The target is RNA pyrophosphohydrolase from Gammaproteobacteria. The site lies mostly on its C-terminal helices and the tail that follows them, with a small contribution from near the N-terminus.

Target sequence: MVDADGFRPNVGIILANPHGQVLWARRIGGQDAWQFPQGGINADETPEEALFRELHEEVGLLPESVRVLATTRGWLHYRLPKRLRRNNSSPGFKGQKQKWFLLELVGDEGAIAFDCGHKPEFDHWRWVSYWYPVRQVVDFKREVYRRALKELALHLPVSASA

The starting design is a helical minibinder of 85 residues: PETVDELRERVERLVRALQEERRAGLAPVSIIQEDGETMDQNYRQLIRLGKIILLILADPEPDYDAAEELAEQMEAAVRRVRALR

Co-folded model of the target and the binder:
């Protein structure tokens, strides 16, 4: 649902392994476009409810497979270029506002699956270094990624032993 | 203004100092800090952050402003963690 300023509420997912690497996923459709998982917040959801729904639908993980480490304090906005706004978009639609969650994977990475929702969003994933996504994401998301990863960096997990 | 190389050296020195303090037993697992983590866990998190900053600075086109801001946050956090020794 677009807010009064033209932004749809959305959650972003930064899933880290104990080595401090983050999950980086390739969008289906053959365009070699990689991003963090993300999805819209429904009108009847809190951001955390949307987080766990999107985590399952897009990444196949249940809440017990992760630990929530931190979230960004406010909304981070990005505008879509006009060429990417659909003809049937709400009047005044400008882009997304996102709340980002840093998660630690505590379950088996073998459980990651893209076919748990209605239509898969992604077809491949890999672990990448923490800052790599800032350089690789599409340009209009870059500043949101930069701000989210910068804010969350202090909370990146370390292994419990040593 | 500080150069990329000067910032990198400053962060490298801080990472080394934290590692040396851990090896010397100055970051015990027995001290629980205000955030509920052990002092050792906080030292390890700060070392991890320092290594991330060094990766940002190693990029052929480094994001100096991000690295500098994170370095300031790291230094502030180090002062807080050390104050409880």
């Amino acid at each position: 649902m677009v807010d009064a300023d033209g932004f749809r509420p959305n959650v972003g997912i930064i899933l880290a392994n104990p080595h401090g690497q983050v999950l980086w996923a390739r969008r289906i459709g053959g365009q070699d476009a990689w991003q963090f998982p993300q999805g819209g917040i429904n009108a009847d959801e809190t951001p955390e409810e949307a987080l766990f729904r999107e985590l399952h639908e897009e990444v196949g993980l249940l809440p017990e497979s992760v630990r929530v480490l931190a979230t960004t304090r406010g909304w981070l906005h990005y505008r879509l270029p006009k060429r990417l706004r659909r003809n049937n978009s709400s009047p005044g639609f400008k882009g997304q506002k996102q709340k980002w969650f840093l998660l630690e994977l505590v379950g088996d990475e073998g459980a990651i699956a893209f076919d748990c929702g209605h239509k898969p969003e992604f077809d491949h994933w890999r672990w990448v270094s923490y800052w790599y996504p800032v350089r690789q994401v599409v340009d209009f998301k870059r500043e949101v990624y930069r701000r989210a990863l910068k804010e969350l960096a202090l909370h990146l997990p370390v292994s419990a032993s040593a | 203004p500080e150069t990329v190389d000067e910032l990198r050296e400053r962060v490298e020195r801080l990472v080394r100092a934290l590692q040396e303090e851990r090896r010397a037993g100055l970051a015990p697992v027995s001290i629980i800090q205000e955030d509920g983590e052990t002092m050792d866990q906080n030292y390890r998190q700060l070392i991890r952050l320092g290594k991330i900053i060094l990766l940002i600075l190693a990029d052929p086109e480094p994001d100096y402003d991000a690295a500098e801001e994170l370095a300031e946050q790291m230094e502030a956090a180090v002062r807080r963690v050390r104050a409880l020794r």

Its second helix runs from the target's tail, around Val158, to the target's Tyr130 and Trp131. The following loop and third helix face the target's Arg135, Arg146 and Lys150. All structures and outcomes here are computed rather than measured, and real binding may differ.

## Round 1: Asp65

We try tryptophan in place of Asp65, and predicted binding drops sharply. The aspartate, early in the binder's third helix, only grazes the target's Arg146, yet the variant cannot be placed on the target with confidence. So slight a contact does not explain the loss, though a bulky ring may crowd the neighbouring charged pairs. The starting sequence remains the working design.

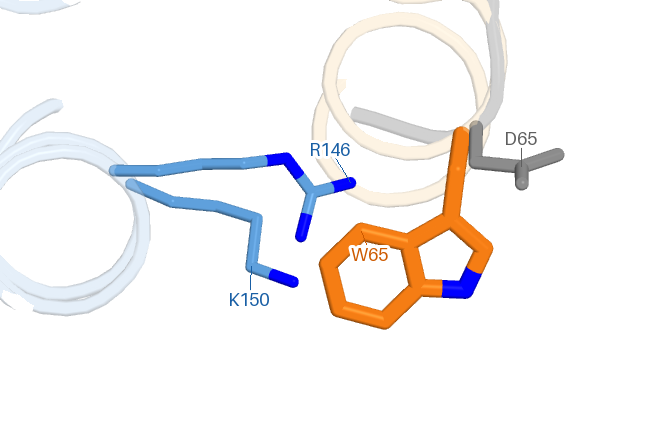
Tryptophan (orange) in place of Asp65 (gray), laid onto the earlier pose, with the target's Arg146 and Lys150 in blue. Dashes in these pictures mark polar contacts in a single prediction; the description keeps to bonds found in a majority of the models.

## Round 2: Asp63

Glutamine in place of Asp63 makes the binder much less sticky in the prediction. From the binder's loop, the aspartate rests against the target's Arg146 and forms a salt bridge with it. Glutamine can hydrogen-bond but has no charge, which may be why no reliable docking emerges. We keep the aspartate.

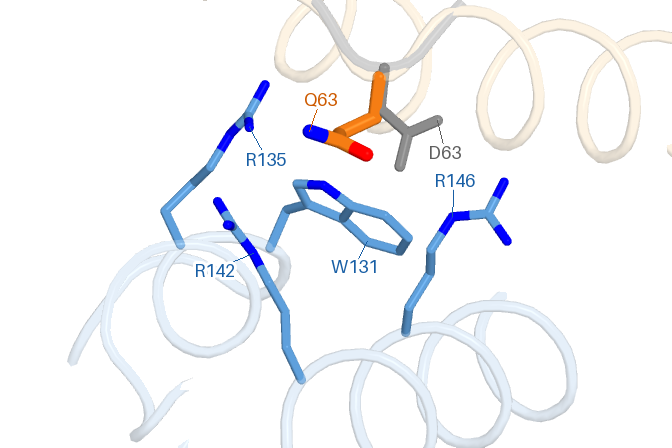
Glutamine in place of Asp63, laid onto the earlier pose, with the target's Trp131, Arg135, Arg142 and Arg146.

## Round 3: Gln45

With arginine in place of Gln45, we have what is predicted to be a better binder than the working design. The glutamine, on the second helix, lies against the target's Val158, whereas arginine hydrogen-bonds to the backbone of the target's Leu154. Its length and donor-rich tip probably suit the exposed carbonyls of this tail. The binder's Gln41 now covers Val158, and its Arg48 gains a hydrogen bond to the backbone of the target's Pro18. We carry this swap forward.

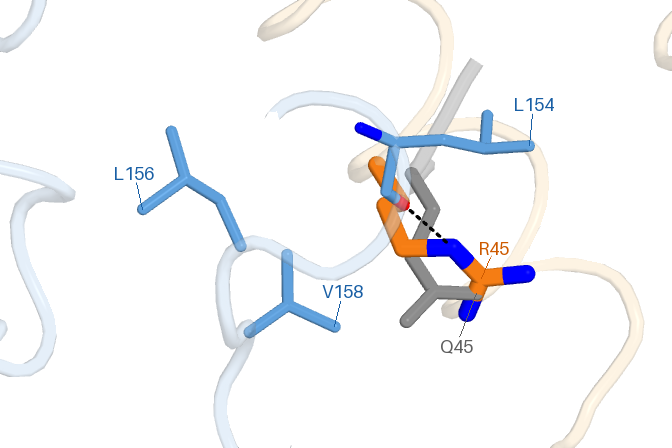
Arginine in place of Gln45, with the target's Leu154, Leu156 and Val158.

## Round 4: Arg48

If we put leucine in place of Arg48, we see tighter modelled binding. This second-helix arginine hydrogen-bonds to the target's backbone at Pro18 and Pro157 while leaning on its His19, Gly20 and Leu156. Leucine gives up the hydrogen bonds but keeps the packing, and the binder's Gln73 comes to touch the target's Leu154. I infer that packing matters most here, and that leucine supplies it without the cost of partly burying a charge. Leu48 joins Arg45 in the working design.

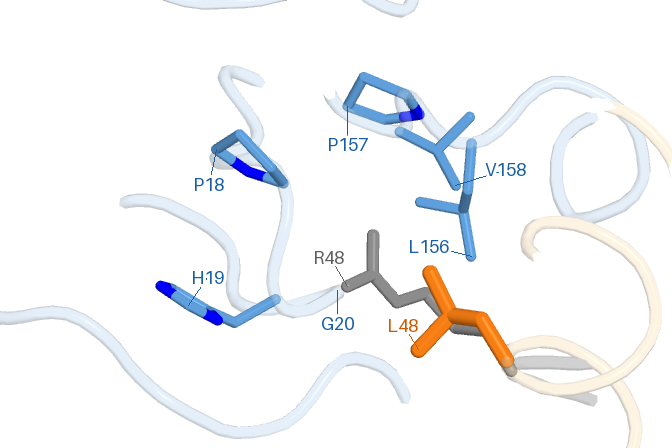
Leucine in place of Arg48, with the target's Pro18, His19, Gly20, Leu156 and Pro157.

## Round 5: Arg45

The variant with valine in place of Arg45 is computed to be a far weaker binder than the working design. By now the arginine lies along the target's His155 and Val158 and hydrogen-bonds to the backbone of its Leu156. With valine, the model finds no convincing arrangement. A short, branched side chain cannot make that bond and is less comfortable in a helix, and either could contribute. Arginine stays.

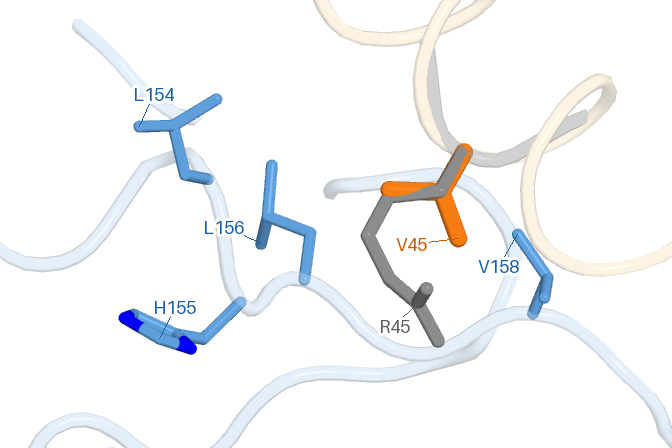
Valine in place of Arg45, laid onto the earlier pose, with the target's Leu154, His155, Leu156 and Val158.

## Round 6: Gln73

With valine in place of Gln73, the complex is expected to form less readily. Both side chains reach the target's Leu154 from the third helix, but in the variant the binder's Leu49 loses its own contact with that leucine. The more hydrophobic residue seems to disturb the local fit, so we keep glutamine.

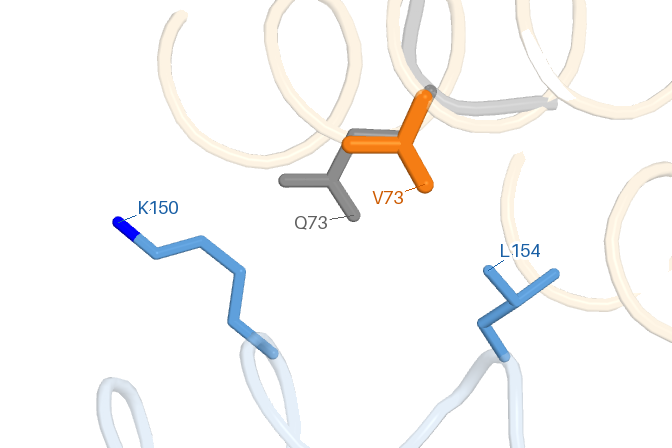
Valine in place of Gln73, with the target's Lys150 and Leu154.

## Round 7: Asp40

We try proline in place of Asp40, and binding falls, according to the model. Neither residue makes a lasting contact with the target, but things change further along the second helix. The binder's Arg44 loses its hydrogen bond to the target's Ser159, and Arg45 shifts its bond along the target's backbone from Leu156 to Leu154. Proline lacks an amide hydrogen and may distort the stretch of helix that positions these arginines. The swap is set aside.

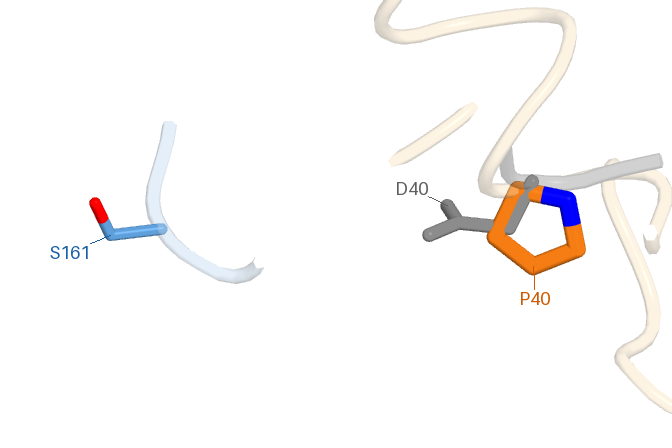
Proline in place of Asp40, with the target's Ser161.

## Round 8: Asp59

Asparagine in place of Asp59 leaves the modelled binder far less sticky toward the target. The aspartate, in the binder's loop, forms a salt bridge with the target's Arg135, and the variant's placement is uncertain. Because asparagine has nearly the same size and shape, the negative charge is very likely what matters. Asp59 is retained.

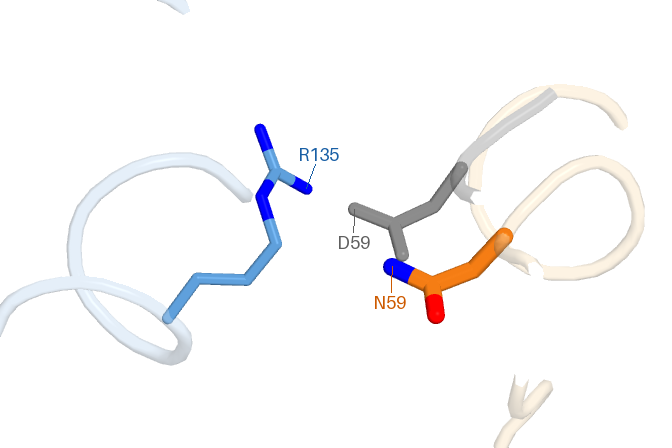
Asparagine in place of Asp59, with the target's Arg135.

## Round 9: Glu69

Proline in place of Glu69 gives what is predicted to be a much poorer binder than the working design. The glutamate lies against the target's Lys150 and pairs with its charge, while the proline variant yields no trustworthy complex. Proline both removes the salt bridge and probably disrupts the third helix, and this round cannot separate those effects. We keep glutamate.

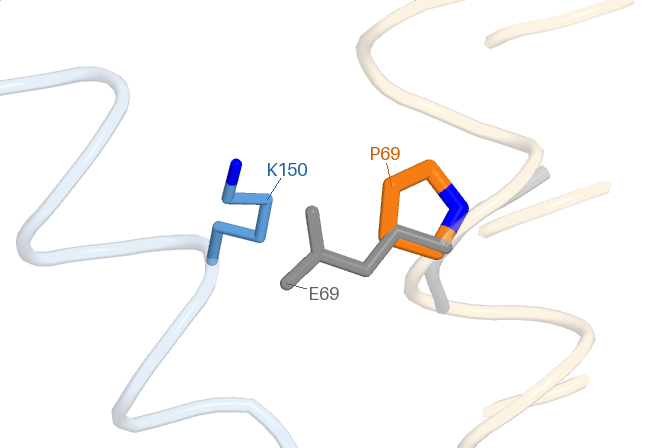
Proline in place of Glu69, laid onto the earlier pose, with the target's Lys150.

## Round 10: Asp63

If we introduce methionine in place of Asp63, we see looser predicted binding. The salt bridge to the target's Arg146 goes, and methionine settles against the target's Val134 and Arg135. The backbone of the binder's Glu61 gains a hydrogen bond to Arg135, while its Leu49 parts from the target's Ala153. The new contacts may be why the penalty is milder than with glutamine, but both neutral replacements lose, suggesting that this loop position needs its charge. The aspartate stays.

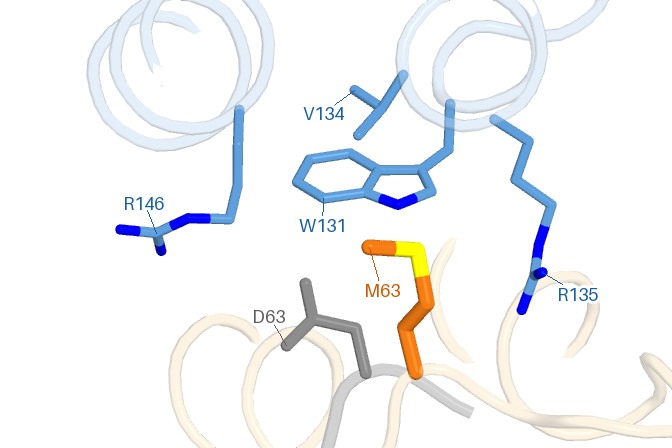
Methionine in place of Asp63, with the target's Trp131, Val134, Arg135 and Arg146.

## Round 11: Leu49

The variant with glutamate in place of Leu49 is a far weaker binder in the calculation. From the second helix, leucine covers the target's Ala153 and Leu154; with glutamate there is no dependable binding mode. Pressing a carboxylate onto that nonpolar patch presumably strips away its water without offering a partner charge. Leucine is kept.

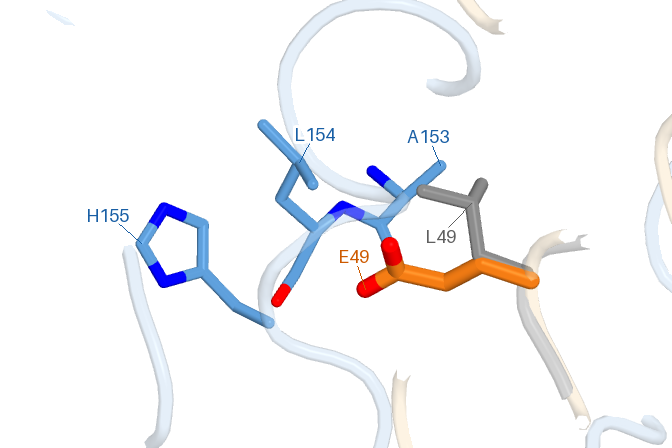
Glutamate in place of Leu49, laid onto the earlier pose, with the target's Ala153, Leu154 and His155.

## Round 12: Leu55

With aspartate in place of Leu55, the complex is predicted to form more readily. The leucine, late in the second helix, has no consistent contact with the target. Aspartate forms a salt bridge with the target's Arg135 and also hydrogen-bonds to it through its own backbone. That arginine already pairs with the binder's Asp59, but a guanidinium group can serve more than one carboxylate. Unlike the acid at position 49, this one has a positive partner, which probably explains the gain. Asp55 enters the working design.

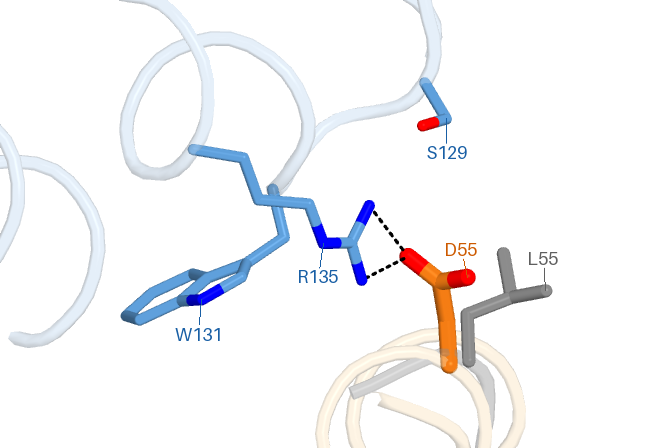
Aspartate in place of Leu55, with the target's Ser129, Trp131 and Arg135.

## Round 13: Arg45

We try valine in place of Arg45 again, now with Asp55 present, and computed binding drops. Valine touches the target's Val158 but cannot replace the hydrogen bond to the backbone of its Leu156. The binder's Gln41 also loses Val158, and its Arg44 loses the bond to the target's Ser159. The penalty is smaller than before, perhaps because Asp55 helps hold the other end of the helix on the target. We stay with arginine.

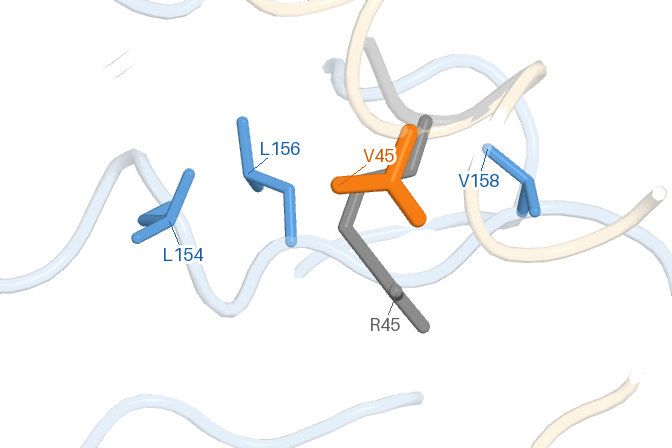
Valine in place of Arg45, with the target's Leu154, Leu156 and Val158.

## Round 14: Ile52

Tyrosine in place of Ile52 renders the binder much less sticky, as modelled. The isoleucine, on the second helix, sits against the target's Tyr130. Tyrosine keeps that contact, reaches the target's Ser129 and Leu156, and hydrogen-bonds to the backbone of its Gly20, which the binder's Leu48 no longer touches. These contacts do not explain so large a loss, although the ring may be too big for the space. Touching more of the target need not mean fitting it better, and isoleucine stays.

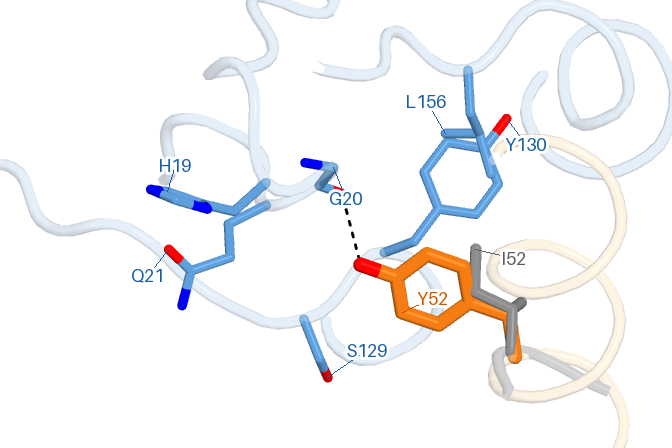
Tyrosine in place of Ile52, with the target's Gly20, Ser129, Tyr130 and Leu156.

## Round 15: Arg45

Tryptophan in place of Arg45 is expected to make a far poorer binder than the working design. Where arginine hydrogen-bonds to the backbone of the target's Leu156, the tryptophan variant has no well-defined position on the target. Size alone is apparently no substitute for a flexible, positively charged donor, so arginine remains.

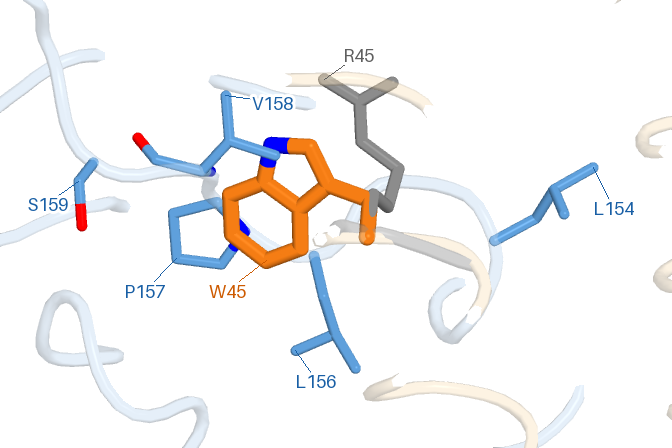
Tryptophan in place of Arg45, laid onto the earlier pose, with the target's Leu154, Leu156, Pro157, Val158 and Ser159.

## The resulting design

The best design of the series is the one from round 12, with arginine in place of Gln45, leucine in place of Arg48 and aspartate in place of Leu55. It is predicted to bind far better than the start, and its interface is modelled with confidence.

Final sequence: PETVDELRERVERLVRALQEERRAGLAPVSIIQEDGETMDQNYRRLILLGKIILDILADPEPDYDAAEELAEQMEAAVRRVRALR

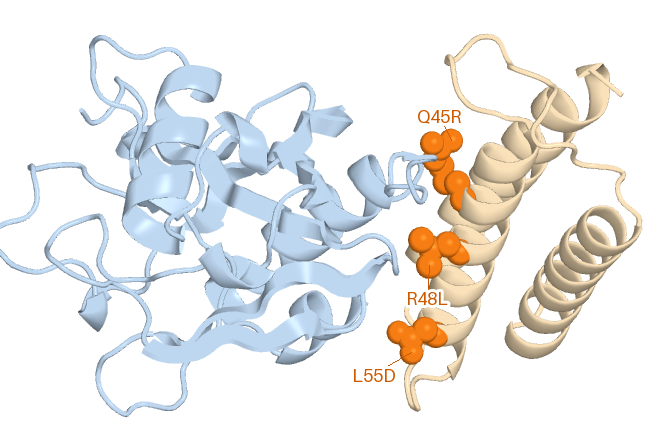
The whole final complex, with the target in pale blue, the binder in pale orange and the side chains that differ from the start as orange spheres.

## What this target wants

The predictions favor acids opposite the target's basic residues: binder Asp55 and Asp59 at Arg135, Asp63 at Arg146, and Glu69 at Lys150. The case for charge is cleanest at position 59 and least certain at 69, where only proline is tested.

In the middle, they favor medium-sized aliphatic side chains, with the binder's Leu48 on the target's Gly20 and Leu156, Leu49 on Ala153, and Ile52 on Tyr130. The binder's Ile56 and Ala66 against Trp131, and Leu70 against Lys150, complete the packing but are not varied. Along the target's tail, the preferred residue at binder position 45 is arginine, bonded to the target's backbone and accompanied by the binder's Gln41 and Arg44.

In the binder, the predictions argue against neutralizing the loop acids, putting an acid at 49, and placing proline in the helices at 40 or 69. They also disfavor valine at 45 or 73, and large aromatic rings at 45, 52 or 65.